The starting design is a 114-residue nanobody set against a transcriptional regulator from the Terrabacteria group.

Target sequence: MTTLGIKTSATATATFPELLTAEQVAELLGVSAATVSRWGALREHGADVGPPCYTLSDRVRRWDAAEVRAWLRKVRR

Starting nanobody: QVQLVESGGGLVQAGGSLRLSCAASGSISSLDEAGWYRQAPGKQRELVAAIFSNGLIIYADSVKGRFTLSRDNAKNTVYLQMNSLKPEDTAVYYCNVFGSGDYWGQGTQVTVSS

A model of the two together, with the target as the first chain:
């Protein structure tokens, strides 16, 4: 990870993917949380829409922040 | 209750253009997303283009630079201008409006011949 002016890590730290809720994805993209949840449901039924998501349980979906960002770069004009 | 009426599909040669229209025949009280999906035989349905309430417009990677989504709020209509059409664009195109309800058009066939 590299950004202007950031400190380099001096201590090894376990890194987990940043997993986002539908509301957090919605905030990131500036769309409604209902839209993001609908994309998850449509994807579950075989449609190619929205960023990839993880289904953690029957009613819990999460999105990897890096995957959301990569998806947005592909679809944004 | 909202009904969506698609028009503008048809047969066109590769390299040609079509303009799809989707007119809503009822009142849409709130809008989160409006746009177009498509499905070709043997393939999953995919988002082609959508506009969101915040003004963001997204396109499938396969159509970027060739298709342009636009919206006329006064007419409750969204348009998809499809330029430089390729045979792989052949599909049934569905208008979709999502917000207070989730409304789909009946589909319009677009066929691009080589």

The nanobody sits with CDR1 and CDR3 against the target helix that carries R38 and W39, while CDR2 stretches from the target's L29 and V31 across to its C-terminal end, around W71 to R77. Framework residues join in along the target loop from G46 to V49. Numbering runs sequentially along each chain and follows no antibody scheme. All the structures and outcomes here are computed predictions, plausible but unchecked by experiment.

Each candidate mutates the baseline, meaning the best nanobody so far.

Can I order F52->L/L56->N without worrying about a predicted loss of binding? In CDR2, F52 rests on the target's V31, T35 and W39, while L56 only grazes its L29 and V31.

Result: No, binding likely drops sharply. The model cannot place this candidate with confidence. Losing the aromatic ring from a largely hydrophobic patch is a plausible cause, though the polar N56 could share the blame.

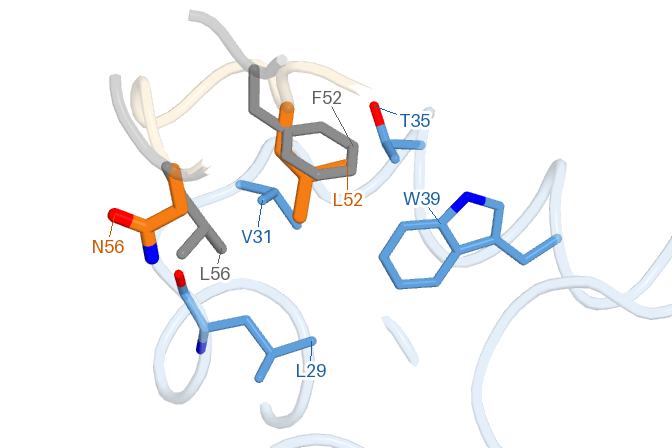
F52->L/L56->N laid onto the baseline's pose near target L29, V31, T35 and W39, with old side chains gray, new ones orange and target residues blue. Only one of the repeated predictions is pictured each time, with dashes for its possible hydrogen bonds; the text follows the consensus of the predictions, so the two can differ.

Does Y59->F favour binding or disfavour it? Y59, in CDR2, lies against target R77 and makes a backbone-to-backbone hydrogen bond with target V75.

Result: Favours it, the model predicts, and this becomes the baseline. F59 keeps both interactions, while the nanobody's E33 loses its hydrogen bond to target W39. The tyrosine hydroxyl seems dispensable, but the contacts don't explain the gain.

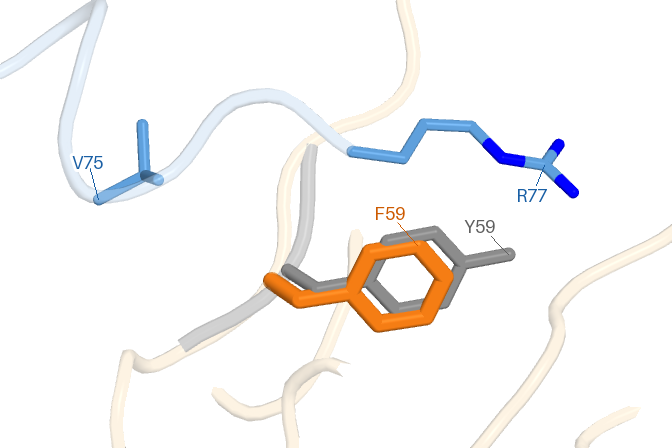
Y59->F beside target V75 and R77.

Is binding lost with F52->I/F59->Y? F52 covers the target's V31, T35 and W39, and F59 meets its V75 and R77.

Result: Yes, predicted binding declines steeply. I52 still reaches V31 and W39 but misses T35, and the restored Y59 has no stable contact. Isoleucine may be too small to stand in for a flat ring, although this candidate also undoes the previous gain.

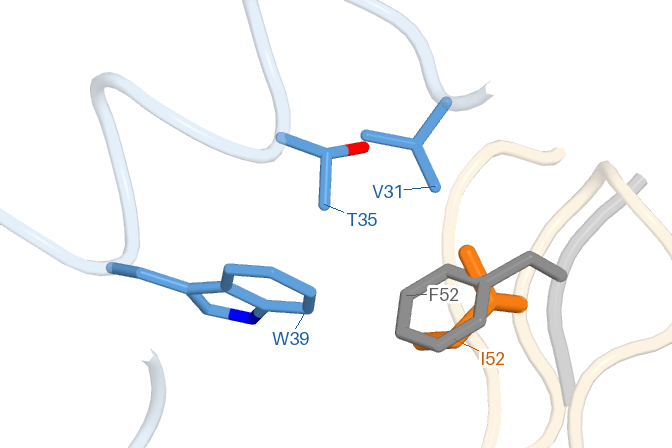
F52->I beside target V31, T35 and W39.

Does D102->Q raise, lower or preserve binding? D102, in CDR3, lies against target R38 and forms a salt bridge with it.

Result: Lowers it greatly in the prediction, and no reliable pose emerges. Glutamine can still hydrogen bond, but it is longer and neutral, which suggests that R38 needs a negative partner here.

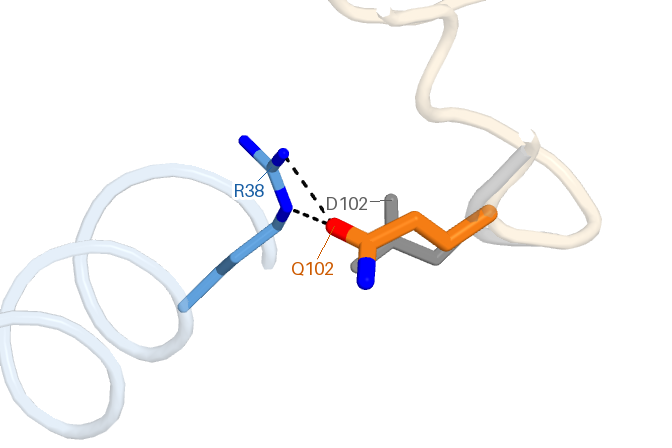
D102->Q beside target R38.

Can I order I58->F and expect to keep binding? I58, in CDR2, nestles against the target's W71 and V75.

Result: No, binding likely falls a long way. The model finds no convincing placement. Phenylalanine is hydrophobic too, so the trouble is probably shape, with a rigid ring too bulky for the space beside W71.

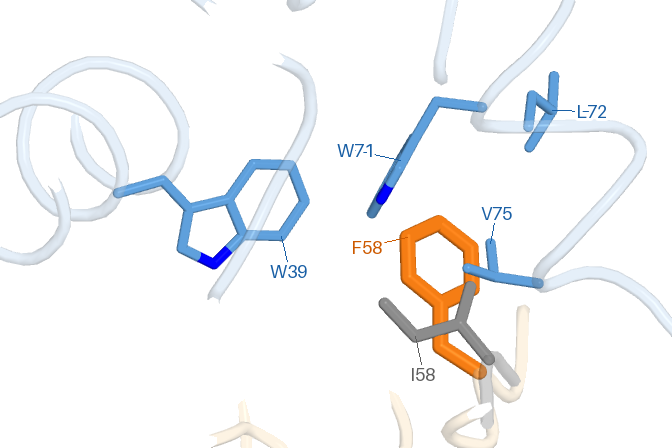
I58->F among target W39, W71, L72 and V75.

Does F59->E favour or disfavour binding? F59 leans on target R77, its backbone bonded to that of target V75.

Result: Favours it in the model, so E59 is carried forward. Both interactions survive, and the nanobody's E46 gains contact with target D48. A backbone bond needs no particular side chain, and a negative charge plausibly suits the positive R77, though no salt bridge is seen.

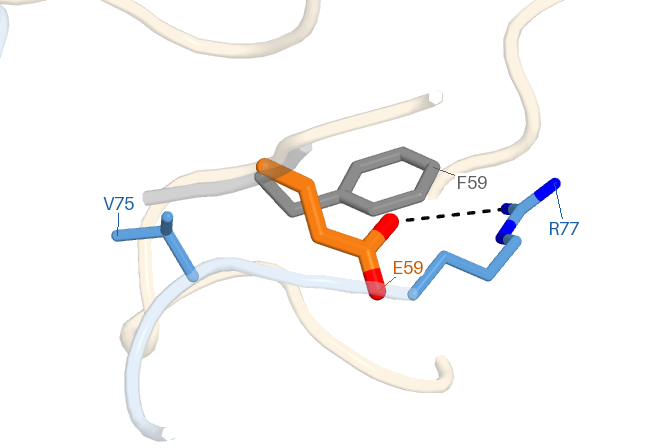
F59->E beside target V75 and R77.

Is binding lost with D32->N/E59->W? D32, in CDR1, hydrogen bonds to target S32, and E59 sits by target V75 and R77.

Result: Yes, computed binding declines heavily. Both new residues keep those contacts, but the nanobody's I57 loses its backbone bond and packing with target R77, and its E46 parts from target D48. Tryptophan may crowd the target's tail, or the removal of negative charge at either site may hurt. The mutations' effects cannot be separated.

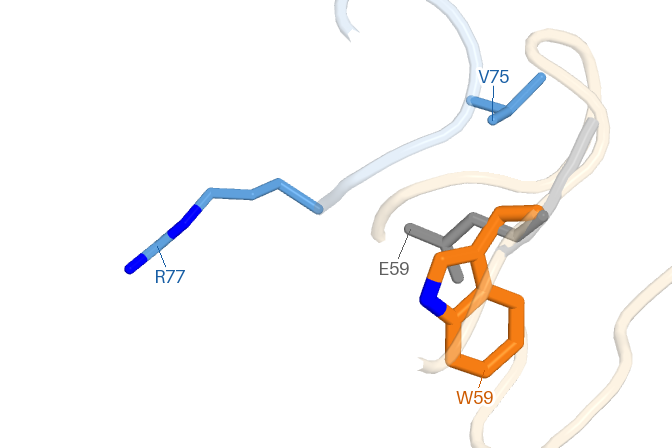
E59->W beside target V75 and R77.

Will F98->L raise, lower or preserve binding? F98, in CDR3, lies along the target helix at A34, T35 and R38.

Result: Lowers it by a wide margin, according to the model. L98 touches the same residues, and only scattered packing changes appear elsewhere, so the contacts offer no clear explanation. Perhaps a broad ring covers the helix more snugly than leucine can.

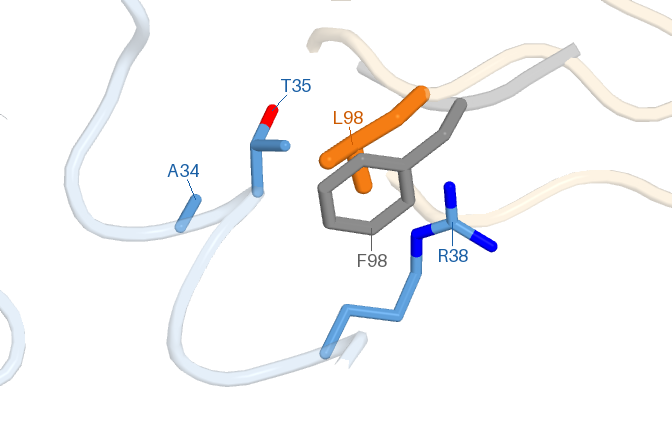
F98->L beside target A34, T35 and R38.

Can I order N96->M without expecting to lose binding? N96, in CDR3, hydrogen bonds to target R38.

Result: No, a large drop is predicted. M96 makes no lasting contact, and the nanobody's F98 comes away from target A34 and T35. A new salt bridge from its D32 to R38 does not make up the difference. The short, polar asparagine probably helps hold R38 and CDR3 in a compatible arrangement.

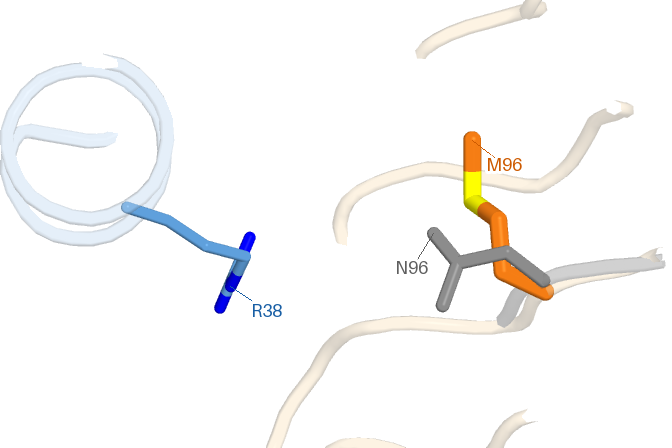
N96->M beside target R38.

Does D32->L favour binding or work against it? The nanobody's D32 is the hydrogen bond partner of target S32.

Result: Strongly disfavours it in the model, which settles on no trustworthy pose. Leucine's side chain has neither charge nor a way to hydrogen bond, so it is likely a poor match for this polar spot.

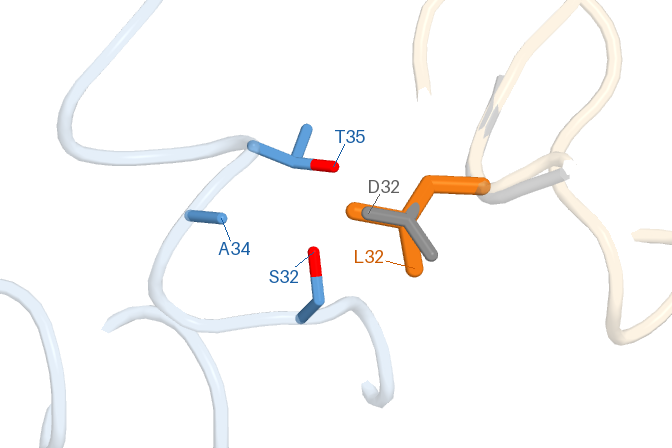
D32->L laid onto the baseline's pose near target S32, A34 and T35.

Is binding lost with E33->M? E33, in CDR1, forms a salt bridge with target R38.

Result: Yes, binding is expected to decline sharply. M33 only brushes R38, and the nanobody's F52 loses target T35, despite some new packing elsewhere. Methionine has roughly the reach of glutamate, which points to the missing carboxylate as the cause.

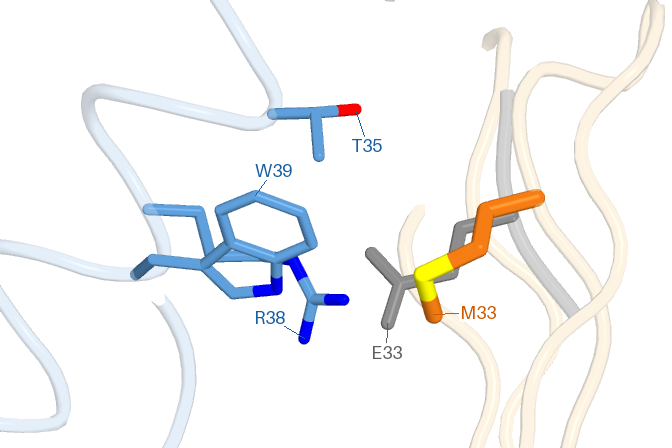
E33->M beside target T35, R38 and W39.

Does I58->V/N96->V raise, lower or preserve binding? I58 touches target W71 and V75, and N96 hydrogen bonds to target R38.

Result: Lowers predicted binding severely. V58 keeps V75 but falls short of W71, and V96 has no steady partner. The nanobody's D32 takes over from E33 in bridging to R38, and its F98 slips off target A34 and T35. Much of this echoes N96->M, so position 96 is a likely contributor, while the cost of V58 alone is unknown.

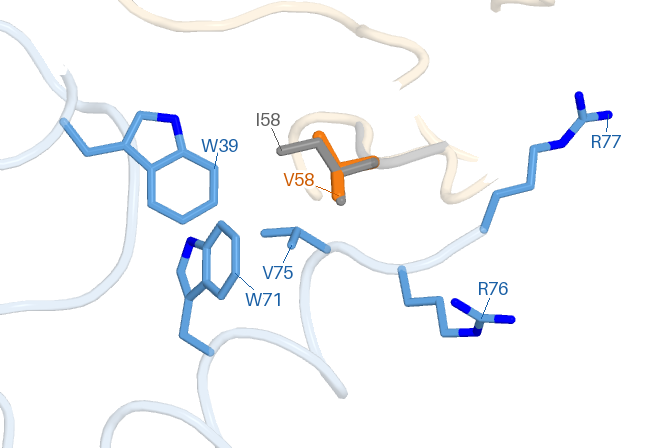
I58->V among target W39, W71, V75, R76 and R77.

Can I order A34->T/L56->M without fear of weaker predicted binding? The nanobody's A34, in CDR1, has no regular contact with the target, and its L56 now rests on target R76.

Result: Yes, binding is expected to improve, and both mutations enter the baseline. T34 still has no regular contact, while M56 lightly touches target L29, V31, L72 and R76. The nanobody's E33 regains its hydrogen bond to target W39, and some framework packing on target G46 and D48 goes. Flexible methionine may suit this mostly hydrophobic patch, or threonine may adjust its neighbour E33, but neither is tested alone.

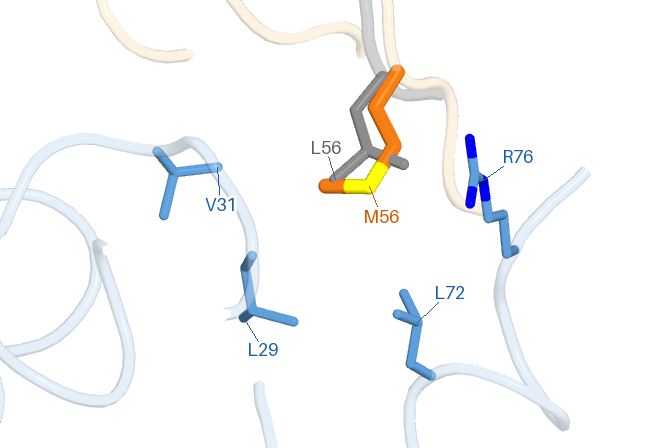
L56->M among target L29, V31, L72 and R76.

Does M56->Y/N96->Y favour binding or disfavour it? M56 skims target L29, V31, L72 and R76, and N96 still bonds to target R38.

Result: Disfavours it heavily in the prediction, leaving no dependable pose. Either ring could be too large for its site, and the result fits the earlier losses when N96 is replaced.

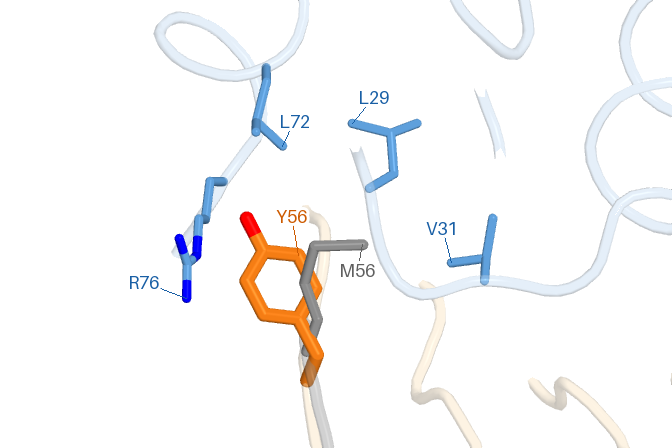
M56->Y laid onto the baseline's pose near target L29, V31, L72 and R76.

Is binding lost with I58->L? I58 remains tucked against target W71 and V75.

Result: Yes, modelled binding declines, though this is a smaller setback than phenylalanine causes. L58 keeps those contacts and adds target W39 and R76, but the nanobody's E33 loses its bond to W39, and its Q44 shifts its packing from target D48 to G46. Touching more residues need not mean fitting better, and isoleucine's branching seems to suit this surface.

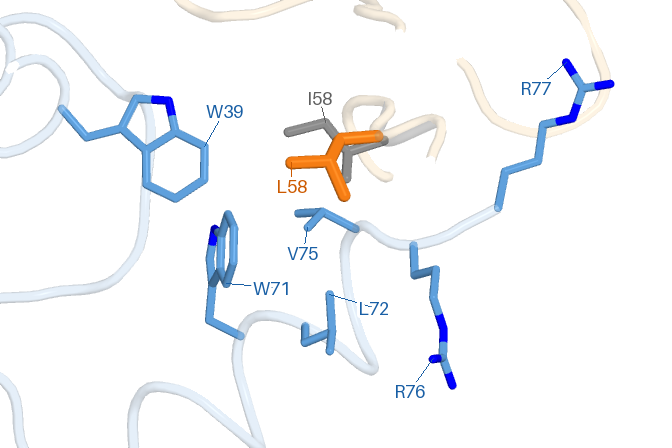
I58->L among target W39, W71, L72, V75, R76 and R77.

Will E33->D raise, lower or preserve binding? E33 makes a salt bridge with target R38 and a hydrogen bond to target W39.

Result: Lowers it drastically, the model predicts, and the pose becomes uncertain. Aspartate keeps the charge but is one carbon shorter. Taken with E33->M, this suggests that the position needs charge and reach together.

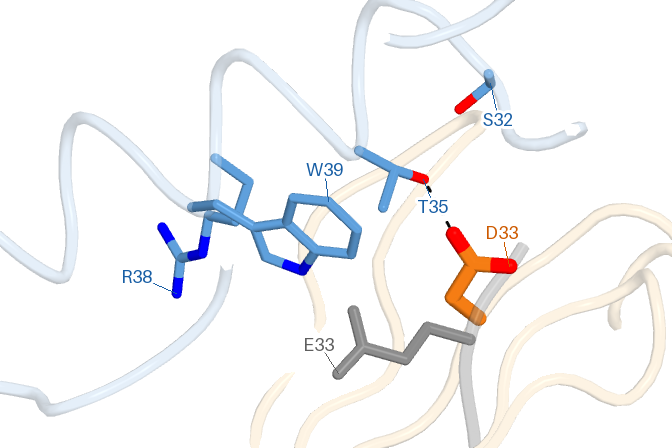
E33->D beside target S32, T35, R38 and W39.

The best design overall carries A34->T/L56->M/Y59->E relative to the start. It is predicted to bind far better than the starting nanobody, and its interface is modelled with confidence.

Final nanobody: QVQLVESGGGLVQAGGSLRLSCAASGSISSLDETGWYRQAPGKQRELVAAIFSNGMIIEADSVKGRFTLSRDNAKNTVYLQMNSLKPEDTAVYYCNVFGSGDYWGQGTQVTVSS

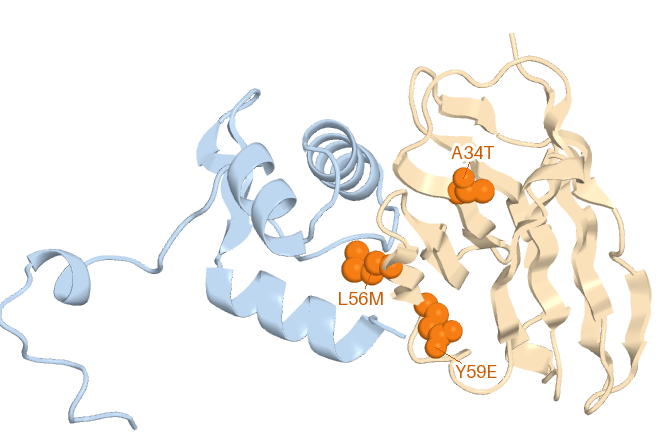
The whole final complex, with the target pale blue, the nanobody pale orange and the side chains of A34->T/L56->M/Y59->E as orange spheres.

So what does this target want from a binder? The predictions favour a close-fitting polar setting for target R38, built from the nanobody's glutamate at 33, aspartate at 102 and asparagine at 96, with aspartate at 32 bonding to target S32 nearby. They also favour particular hydrophobic shapes: phenylalanine at 52 against target V31, T35 and W39, phenylalanine at 98 along the R38 helix, and isoleucine at 58 against target W71 and V75.

Backbone hydrogen bonds tie the nanobody's I57 and E59 to target R77 and V75, and its framework R45 and L47 to target D48, although no candidate mutates the framework. The predicted gains come from glutamate at 59, beside the target's basic tail, and from methionine at 56 together with threonine at 34. The changes to avoid, by these predictions, are neutralising or shortening the acids around R38, putting hydrophobic residues at 32 or 96, trading the phenylalanines for smaller aliphatic side chains, and changing the size or branching at 58.